# Design review: a minibinder against 6,7-dimethyl-8-ribityllumazine synthase

A phenylalanine on one of the target's helices was the landmark of this site, its ring surrounded by side chains from the second and third helices of the starting binder. The target was 6,7-dimethyl-8-ribityllumazine synthase from Pseudomonadota, an enzyme of riboflavin biosynthesis, and the binder was a three-helix protein of 71 residues. Every structure and every effect on binding described here was predicted by computation, not measured.

Target sequence: MKENERFVPWGRAPVIALGDVSVAKGEITMTPTRYAFVKANWHSEIVSRALDGFCELIPQAQVDVFNVPGAFEMPLLARDLAASGRYGAVACAALVVDGGIYRHDFVAQSVVDGLMRAGMDTGVPVLSVSLTPHHFQETEHHMAIYRDHFVTKGREAAQAALMIGKTRAALAA

Starting binder: SLSDREKLRLYMADHRKGMAYMNLAEENGNDKELKKIGEEYLKKFGKNIKKMEAKLGKREIEDMMASILNS

The two are predicted to dock like this:
């Protein structure tokens, strides 16, 4: 993967949405809208399925992918990406589980709240694909269920991003 | 002495260290020693959060964490 990868995407004209005719409206460009997808590394096999689902509706060429070590690293990065002016939406995916060691609900709720604050502060949709299951065990059965579930949630996030984008474009008309 | 916000920031750092070791263990064939170190940090986080919850309540901790995460 190219290591200047998520601020100047290779294979696409860089920063076209910011440097183009779009300045007059601030949110709509003549080039395809780009999206940021942030994913946490813990349980990557499951979490990456959310990106697969997202890309069922939004072409991968329009998506910049960002990896973070864990869910706590998502809210600030999402805020920075949303504030950059480069993205129509920022989707954030993680599987927040505790294995019986601590109260994962504190971590999960704090991250969701942080992502909501990031969207409210920037005016750019920040979409949560974070799951805190009642009972998560690293069994083959649970892993398969959550891999499929994350595909569905990723697709729903892309749907939301597209619907919000259409609504905001209609308001600008 | 440290404020509650400064204490919480340190506890959250324990969680980050714990997750870093857990990720590293997975990358190294589920290395048991690395996993043990990660779990010790996560347990430390959990004990400290439980004590802070008893003092401040769940809602206040959640709000403060979210504020720290966006700062």
């Amino acid at each position: 993967m190219k290591e200047n990868e998520r601020f100047v995407p290779w294979g696409r004209a860089p920063v076209i949405a910011l440097g183009d005719v779009s300045v007059a409206k601030g949110e709509i460009t003549m080039t395809p809208t780009r999206y940021a997808f942030v994913k946490a590394n813990w349980h990557s096999e499951i979490v990456s399925r959310a990106l697969d689902g997202f890309c069922e509706l939004i072409p991968q060429a329009q998506v910049d992918v960002f990896n973070v070590p864990g869910a706590f690293e998502m809210p600030l990065l999402a805020r920075d990406l949303a504030a950059s002016g480069r993205y129509g939406a920022v989707a954030c995916a993680a599987l927040v589980v505790d294995g019986g060691i601590y109260r994962h609900d504190f971590v999960a709720q704090s991250v969701v709240d942080g992502l909501m604050r990031a969207g409210m502060d920037t005016g750019v949709p920040v979409l949560s694909v974070s799951l805190t299951p009642h009972h998560f065990q690293e069994t083959e059965h649970h892993m398969a269920i959550y891999r499929d579930h994350f595909v569905t949630k990723g697709r729903e996030a892309a749907q939301a991003a597209l619907m919000i984008g259409k609504t905001r474009a209609a308001l600008a008309a | 002495s440290l404020s509650d916000r400064e204490k919480l920031r340190l506890y959250m750092a324990d969680h980050r260290k714990g997750m870093a070791y857990m990720n590293l263990a997975e990358e190294n064939g589920n290395d048991k020693e690395l996993k043990k170190i990660g779990e010790e940090y996560l347990k430390k986080f959990g004990k400290n959060i439980k004590k802070m919850e008893a003092k401040l309540g769940k809602r206040e901790i959640e709000d403060m964490m979210a504020s720290i995460l966006n700062s």

That phenylalanine was target F106, with Y102, R103 and V107 nearby. The binder's first helix lay against target W42 and F72, while its third ran from F106 toward P75 and R117. Each variant was compared with the reference, meaning the best design up to that point, initially the starting binder.

## F45->L

The variant carrying F45->L ranked lower than the reference and was dropped. In the binder's second helix, F45 had rested against target Y102 and V107. Leucine is also hydrophobic but lacks the broad aromatic face, which may have been needed to cover those residues. The variant could not be placed reliably on the target, so its contacts were unknown.

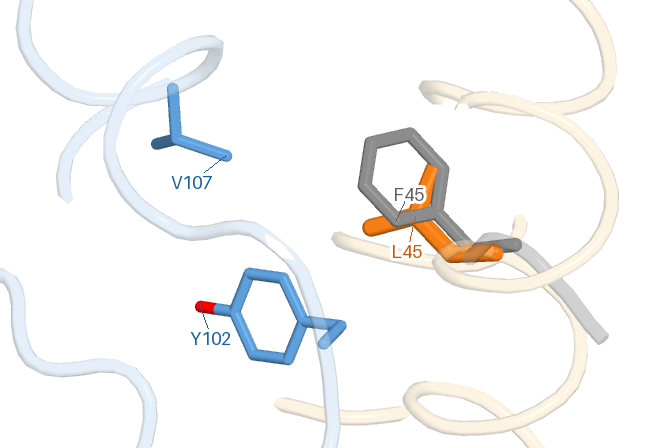
Binder mutation F45->L, with the old side chain in gray, the new one in orange, and target Y102 and V107 in blue. In every panel, a dashed line is a polar contact in that particular model; the description keeps to bonds found in a majority of the models.

## K58->D

K58->D was inferior by the score, and lysine stayed. From the third helix, K58 had formed a salt bridge with target D105 and leaned on F106, although it lay near the positive R103. Aspartate might have suited R103, but would probably repel D105 and offer less hydrocarbon to F106. With no dependable model of the new complex, this remained an inference.

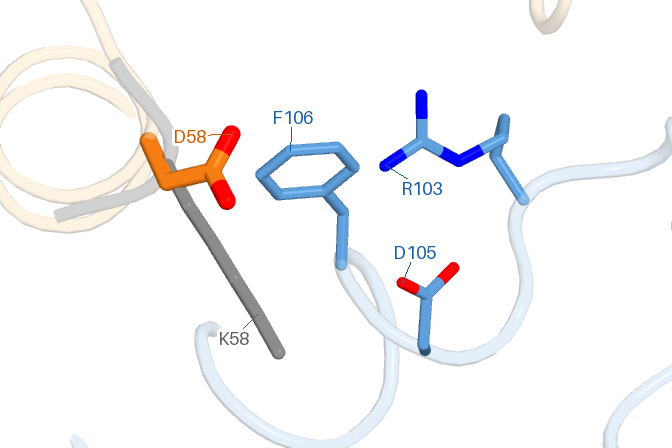
K58->D beside target R103, D105 and F106.

## L42->Y

With L42->Y, the design ranked far lower and the reference was unchanged. The second-helix leucine had nestled against I101 and Y102 in a target loop. A longer, rigid ring ending in a hydroxyl may have fitted that space poorly, but the variant's placement was too uncertain to show a cause.

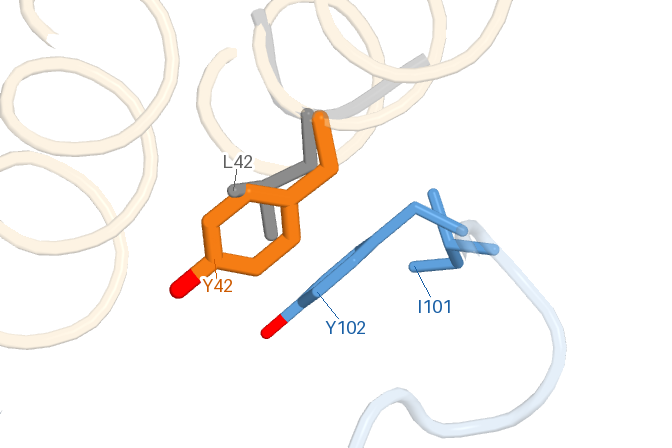
L42->Y overlaid on the earlier design's pose, with target I101 and Y102.

## K47->D/N70->L

The pair K47->D/N70->L ranked far higher and became the reference. Position 47, in the second helix, had no persistent contact with the target as either residue. At the end of the third helix, N70 had touched target G114 and R117 and hydrogen-bonded to the G114 backbone. Leucine gave up that bond but kept both neighbors, reached P75 and R79, and formed a hydrogen bond to R79 through its own backbone.

Elsewhere, binder D63 gained a salt bridge with target R117, and binder M65 met target F72. Broader nonpolar packing around position 70 was a plausible explanation, though neither mutation was tested alone.

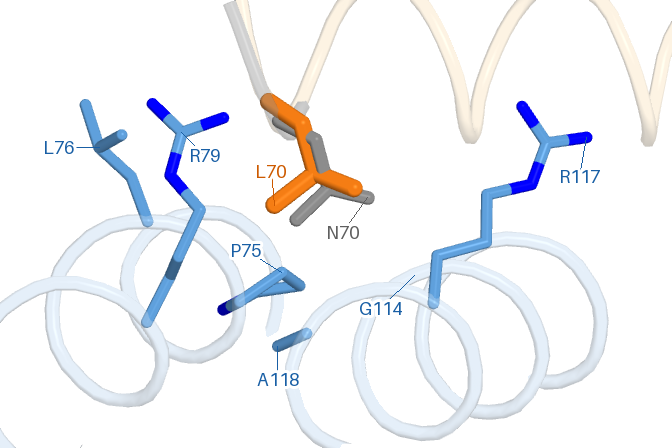
N70->L among target P75, L76, R79, G114, R117 and A118.

## L70->V

L70->V ranked about level with the reference, so leucine was retained. Valine still touched target P75, G114 and R117 and kept the backbone hydrogen bond to R79, but no longer packed against that arginine. Binder L69 gained a main-chain hydrogen bond with target L76, while binder D63 lost its salt bridge to R117. This spot appeared to accept either aliphatic side chain.

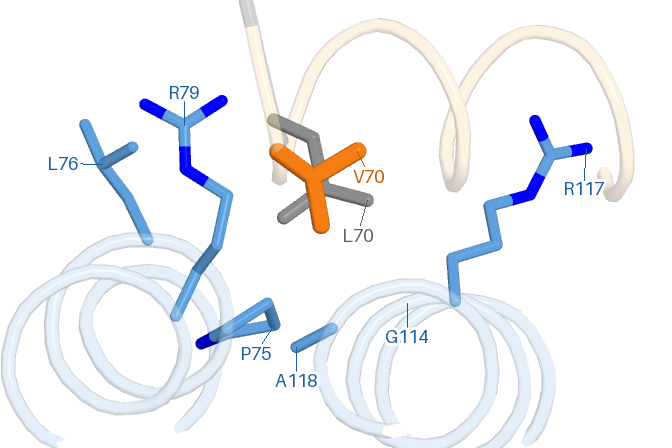
L70->V with target P75, L76, R79, G114, R117 and A118 around it.

## M12->L

The score hardly distinguished M12->L from the reference, and methionine was kept. Both side chains lay against target F72 from the first helix. Binder F45 picked up target F72 and F106, whereas binder H15, R16 and E53 lost their packing against V107, F72 and F106, respectively. Leucine seemed an adequate hydrophobic substitute, with the surrounding shifts perhaps cancelling out.

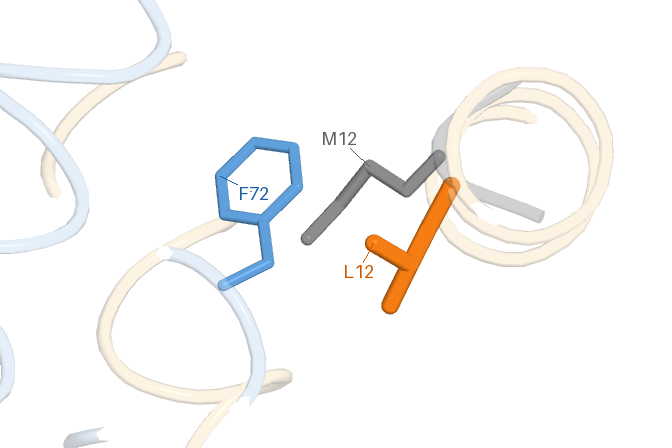
M12->L next to target F72.

## I49->Y/S71->M

I49->Y/S71->M was far inferior by the score and was set aside. In the reference, I49 of the second helix touched target R103 and F106, but tyrosine kept only F106. The binder's terminal residue merely grazed target L76, whether serine or methionine.

The first helix also loosened: M12 left target F72, H15 left V107, and R16 lost a hydrogen bond to the F72 backbone. Meanwhile, binder F45 gained contact with F72 and F106. The bulky tyrosine may have shifted the binder's seating, but its effect was not separated from that of M71.

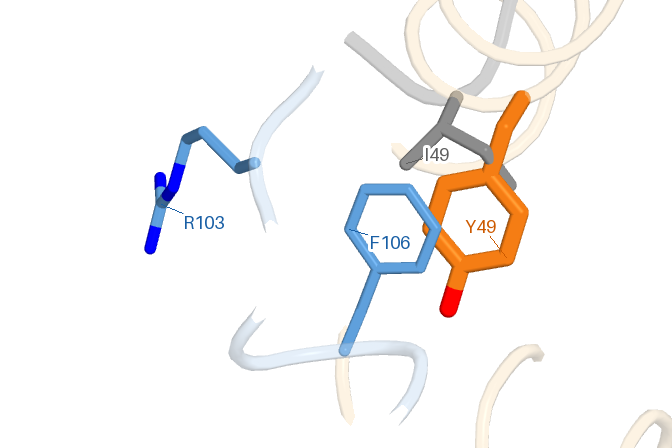
I49->Y alongside target R103 and F106.

## E62->R

Reversing a charge with E62->R gave a variant that ranked lower and was not kept. The third-helix glutamate had packed against target F106 and Q109. Arginine retained Q109 and formed a salt bridge with D113, but let go of F106. An exposed ion pair competes with water, and this one apparently did not repay the lost contact with the ring.

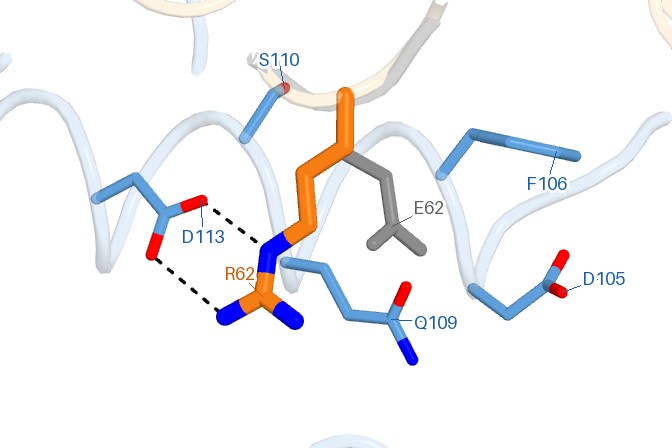
E62->R with target D105, F106, Q109, S110 and D113.

## E62->R/L69->A

The combination E62->R/L69->A ranked below the reference, and neither mutation was carried forward. Here R62 touched target Q109 and made a hydrogen bond from its backbone to S110, again leaving F106. Farther along the third helix, L69 had sat among target F72, P75, S110 and V111, of which alanine reached only P75.

Binder R16 lost its contacts with F72 and its salt bridge to E73, while binder N23 and F45 gained packing against target N41 and F72, respectively. Alanine probably left a hollow underfilled, but since E62->R had ranked lower alone, the cost of L69->A was unresolved.

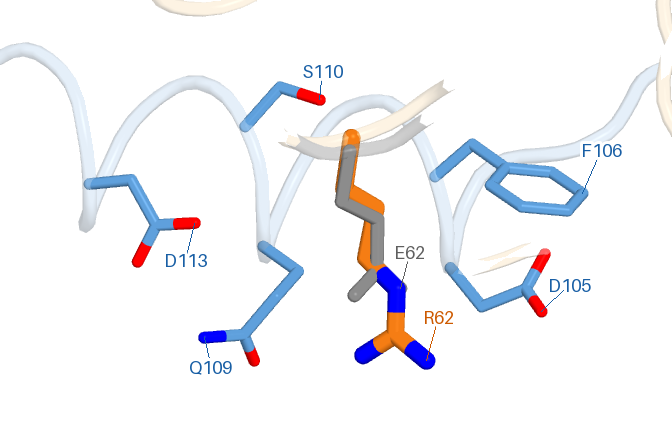
E62->R in the double variant, near target D105, F106, Q109, S110 and D113.

## F45->V

F45->V ranked far lower, so phenylalanine remained. Where the ring had met target Y102 and V107, valine made no lasting contact. Binder R16 also lost its hydrogen bond to the backbone of target F72, and binder M65 lost its packing against that residue. Together with the leucine variant, this suggested that position 45 needed reach as well as hydrophobicity.

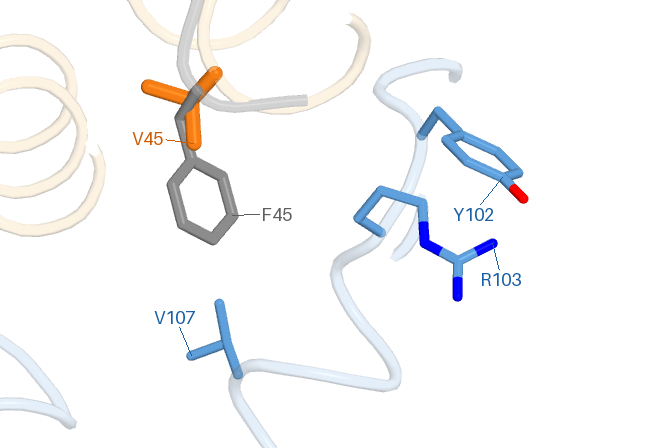
F45->V near target Y102, R103 and V107.

## S71->A

S71->A left the ranking essentially unchanged and was not adopted. The binder's last residue had only brushed target L76, and alanine had no consistent partner. Removing a hydroxyl at the edge of the interface apparently mattered little.

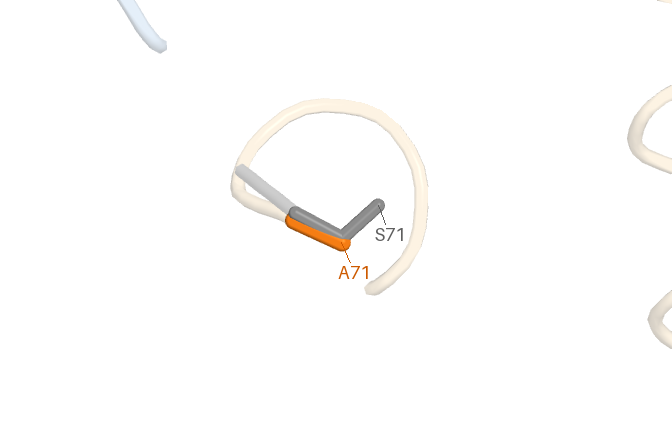
S71->A, with no target residue near enough to be drawn.

## K50->D

K50->D was superior by the score and became the reference. Lysine at this second-helix position had made no sustained contact, whereas aspartate formed a salt bridge with target R103, which also paired with binder E53. Replacing a positive charge with a negative one beside that arginine was the likely source of the gain.

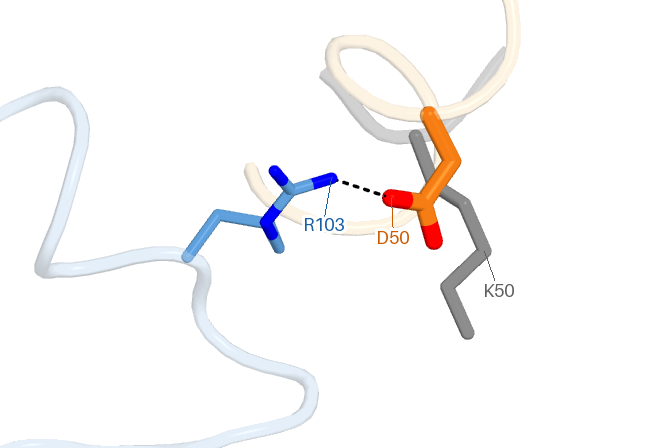
K50->D and target R103.

## E62->Q

The variant with E62->Q ranked lower than the new reference and was discarded. In that reference, E62 touched target F106 and Q109 while sitting near the similarly charged D113. Glutamine preserved the packing and removed the charge, and binder D63 was no longer close to D113 either. These changes looked favorable, so the contacts did not explain the result.

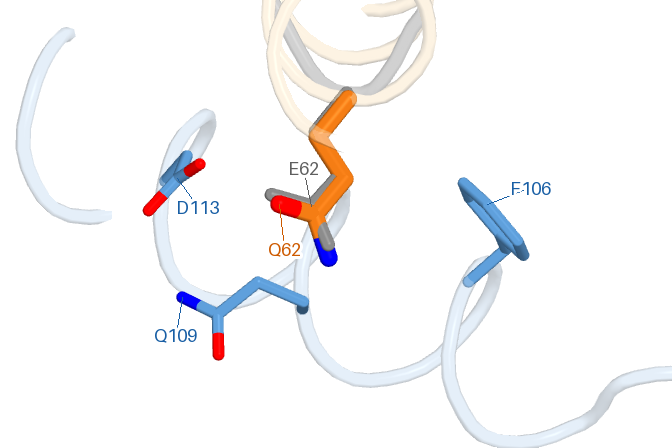
E62->Q beside target F106, Q109 and D113.

## E62->I

E62->I ranked higher and was carried forward as the reference. Isoleucine kept target F106 and Q109, added contact with S110, and placed no charge near D113. Because neutral glutamine and positive arginine had both ranked lower, relief of repulsion alone was an unlikely explanation. A compact, branched hydrocarbon probably suited this face of the target helix better than the polar side chains did.

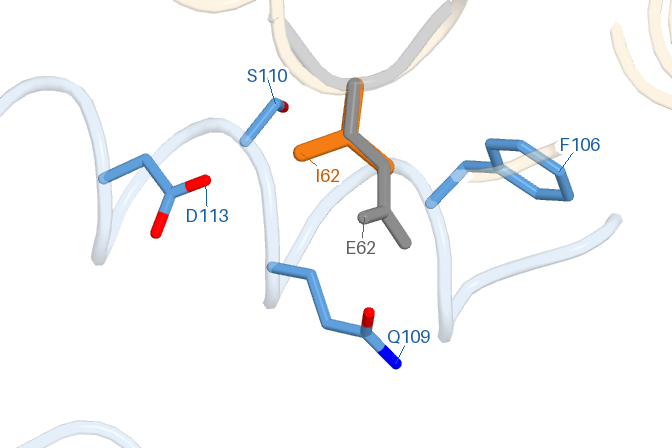
E62->I with target F106, Q109, S110 and D113.

## K43->I/I49->D

By the score, K43->I/I49->D was far inferior, and the reference stood. Both positions lay in the second helix. K43 had rested on target Y102, a contact that isoleucine did not maintain, and D49 kept F106 but lost the packing against R103. Binder I62 also lost target S110, although binder R16 gained a hydrogen bond to the F72 backbone.

Unlike D50, D49 formed no salt bridge with R103. An unpaired charge against an aromatic ring may have been costly, but the loss at position 43 could also have contributed.

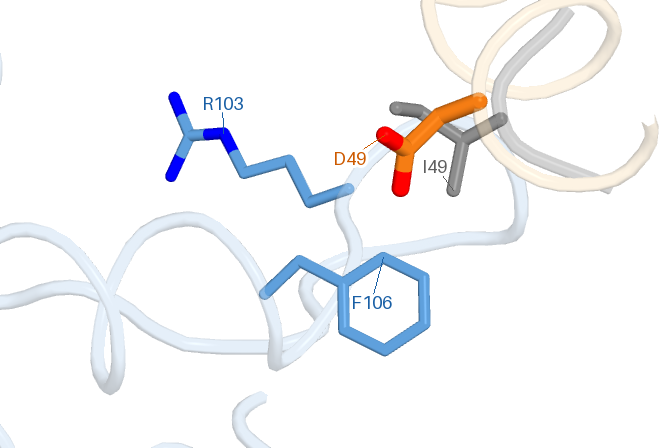
I49->D next to target R103 and F106.

## H15->N/L69->R

H15->N/L69->R ranked far below the reference and was not kept. In the first helix, H15 had spanned target F72 and V107, while asparagine touched only F72. R69 packed against F72 and hydrogen-bonded to its backbone, but gave up leucine's contacts with P75, S110 and V111.

Binder R16 lost its packing on F72 and its salt bridge to E73, and the backbone of binder D63 lost its hydrogen bond to R117. Binder N23 gained one to the backbone of target W42. A long, charged side chain probably suited the largely nonpolar hollow poorly, although the two mutations could not be judged separately.

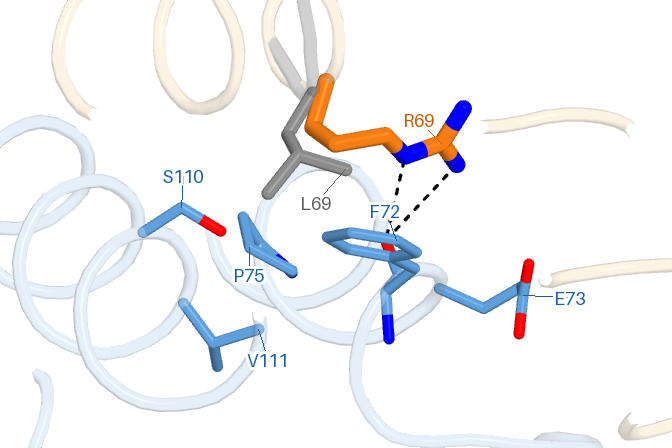
L69->R among target F72, E73, P75, S110 and V111.

## The final design: K47->D/K50->D/E62->I/N70->L

The best design overall carried K47->D/K50->D/E62->I/N70->L. It ranked far higher than the starting binder, and its interface was predicted with confidence.

Final binder: SLSDREKLRLYMADHRKGMAYMNLAEENGNDKELKKIGEEYLKKFGDNIDKMEAKLGKREIIDMMASILLS

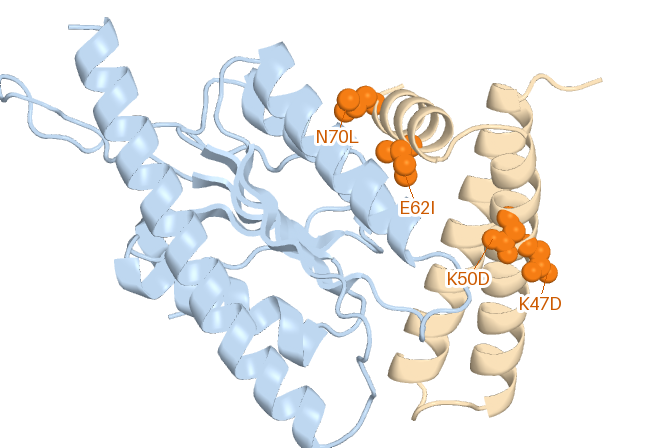
The whole final complex, with the target in pale blue, the binder in pale orange, and side chains that differ from the start as orange spheres.

## What the predictions favored

The predictions favored nonpolar cover over target F106 and V107, supplied by binder F45, I49, I61, I62 and M65. The clearest evidence supported phenylalanine at 45 and isoleucine at 62, along with leucine over tyrosine at 42, beside target Y102. Around target F72 and P75, methionine or leucine served at binder position 12, and leucine or valine at 70. The preferences for H15, I49, L69 and a hydrophobic residue over asparagine at 70 rested on paired mutations and were less certain. Binder M19 and M22 covered target W42 but were never varied.

Charges were favored where they had partners: binder D50 and E53 with target R103, K58 with D105, R16 with E73, and D63 with R117, although only positions 50 and 58 were tested directly. The predictions argued against shrinking residue 45, making 58 acidic, or trading contact with F106 for a salt bridge at 62. More tentatively, they disfavored a bulky or charged residue at 49 and arginine at 69, where medium-sized aliphatic side chains remained the best-supported choice.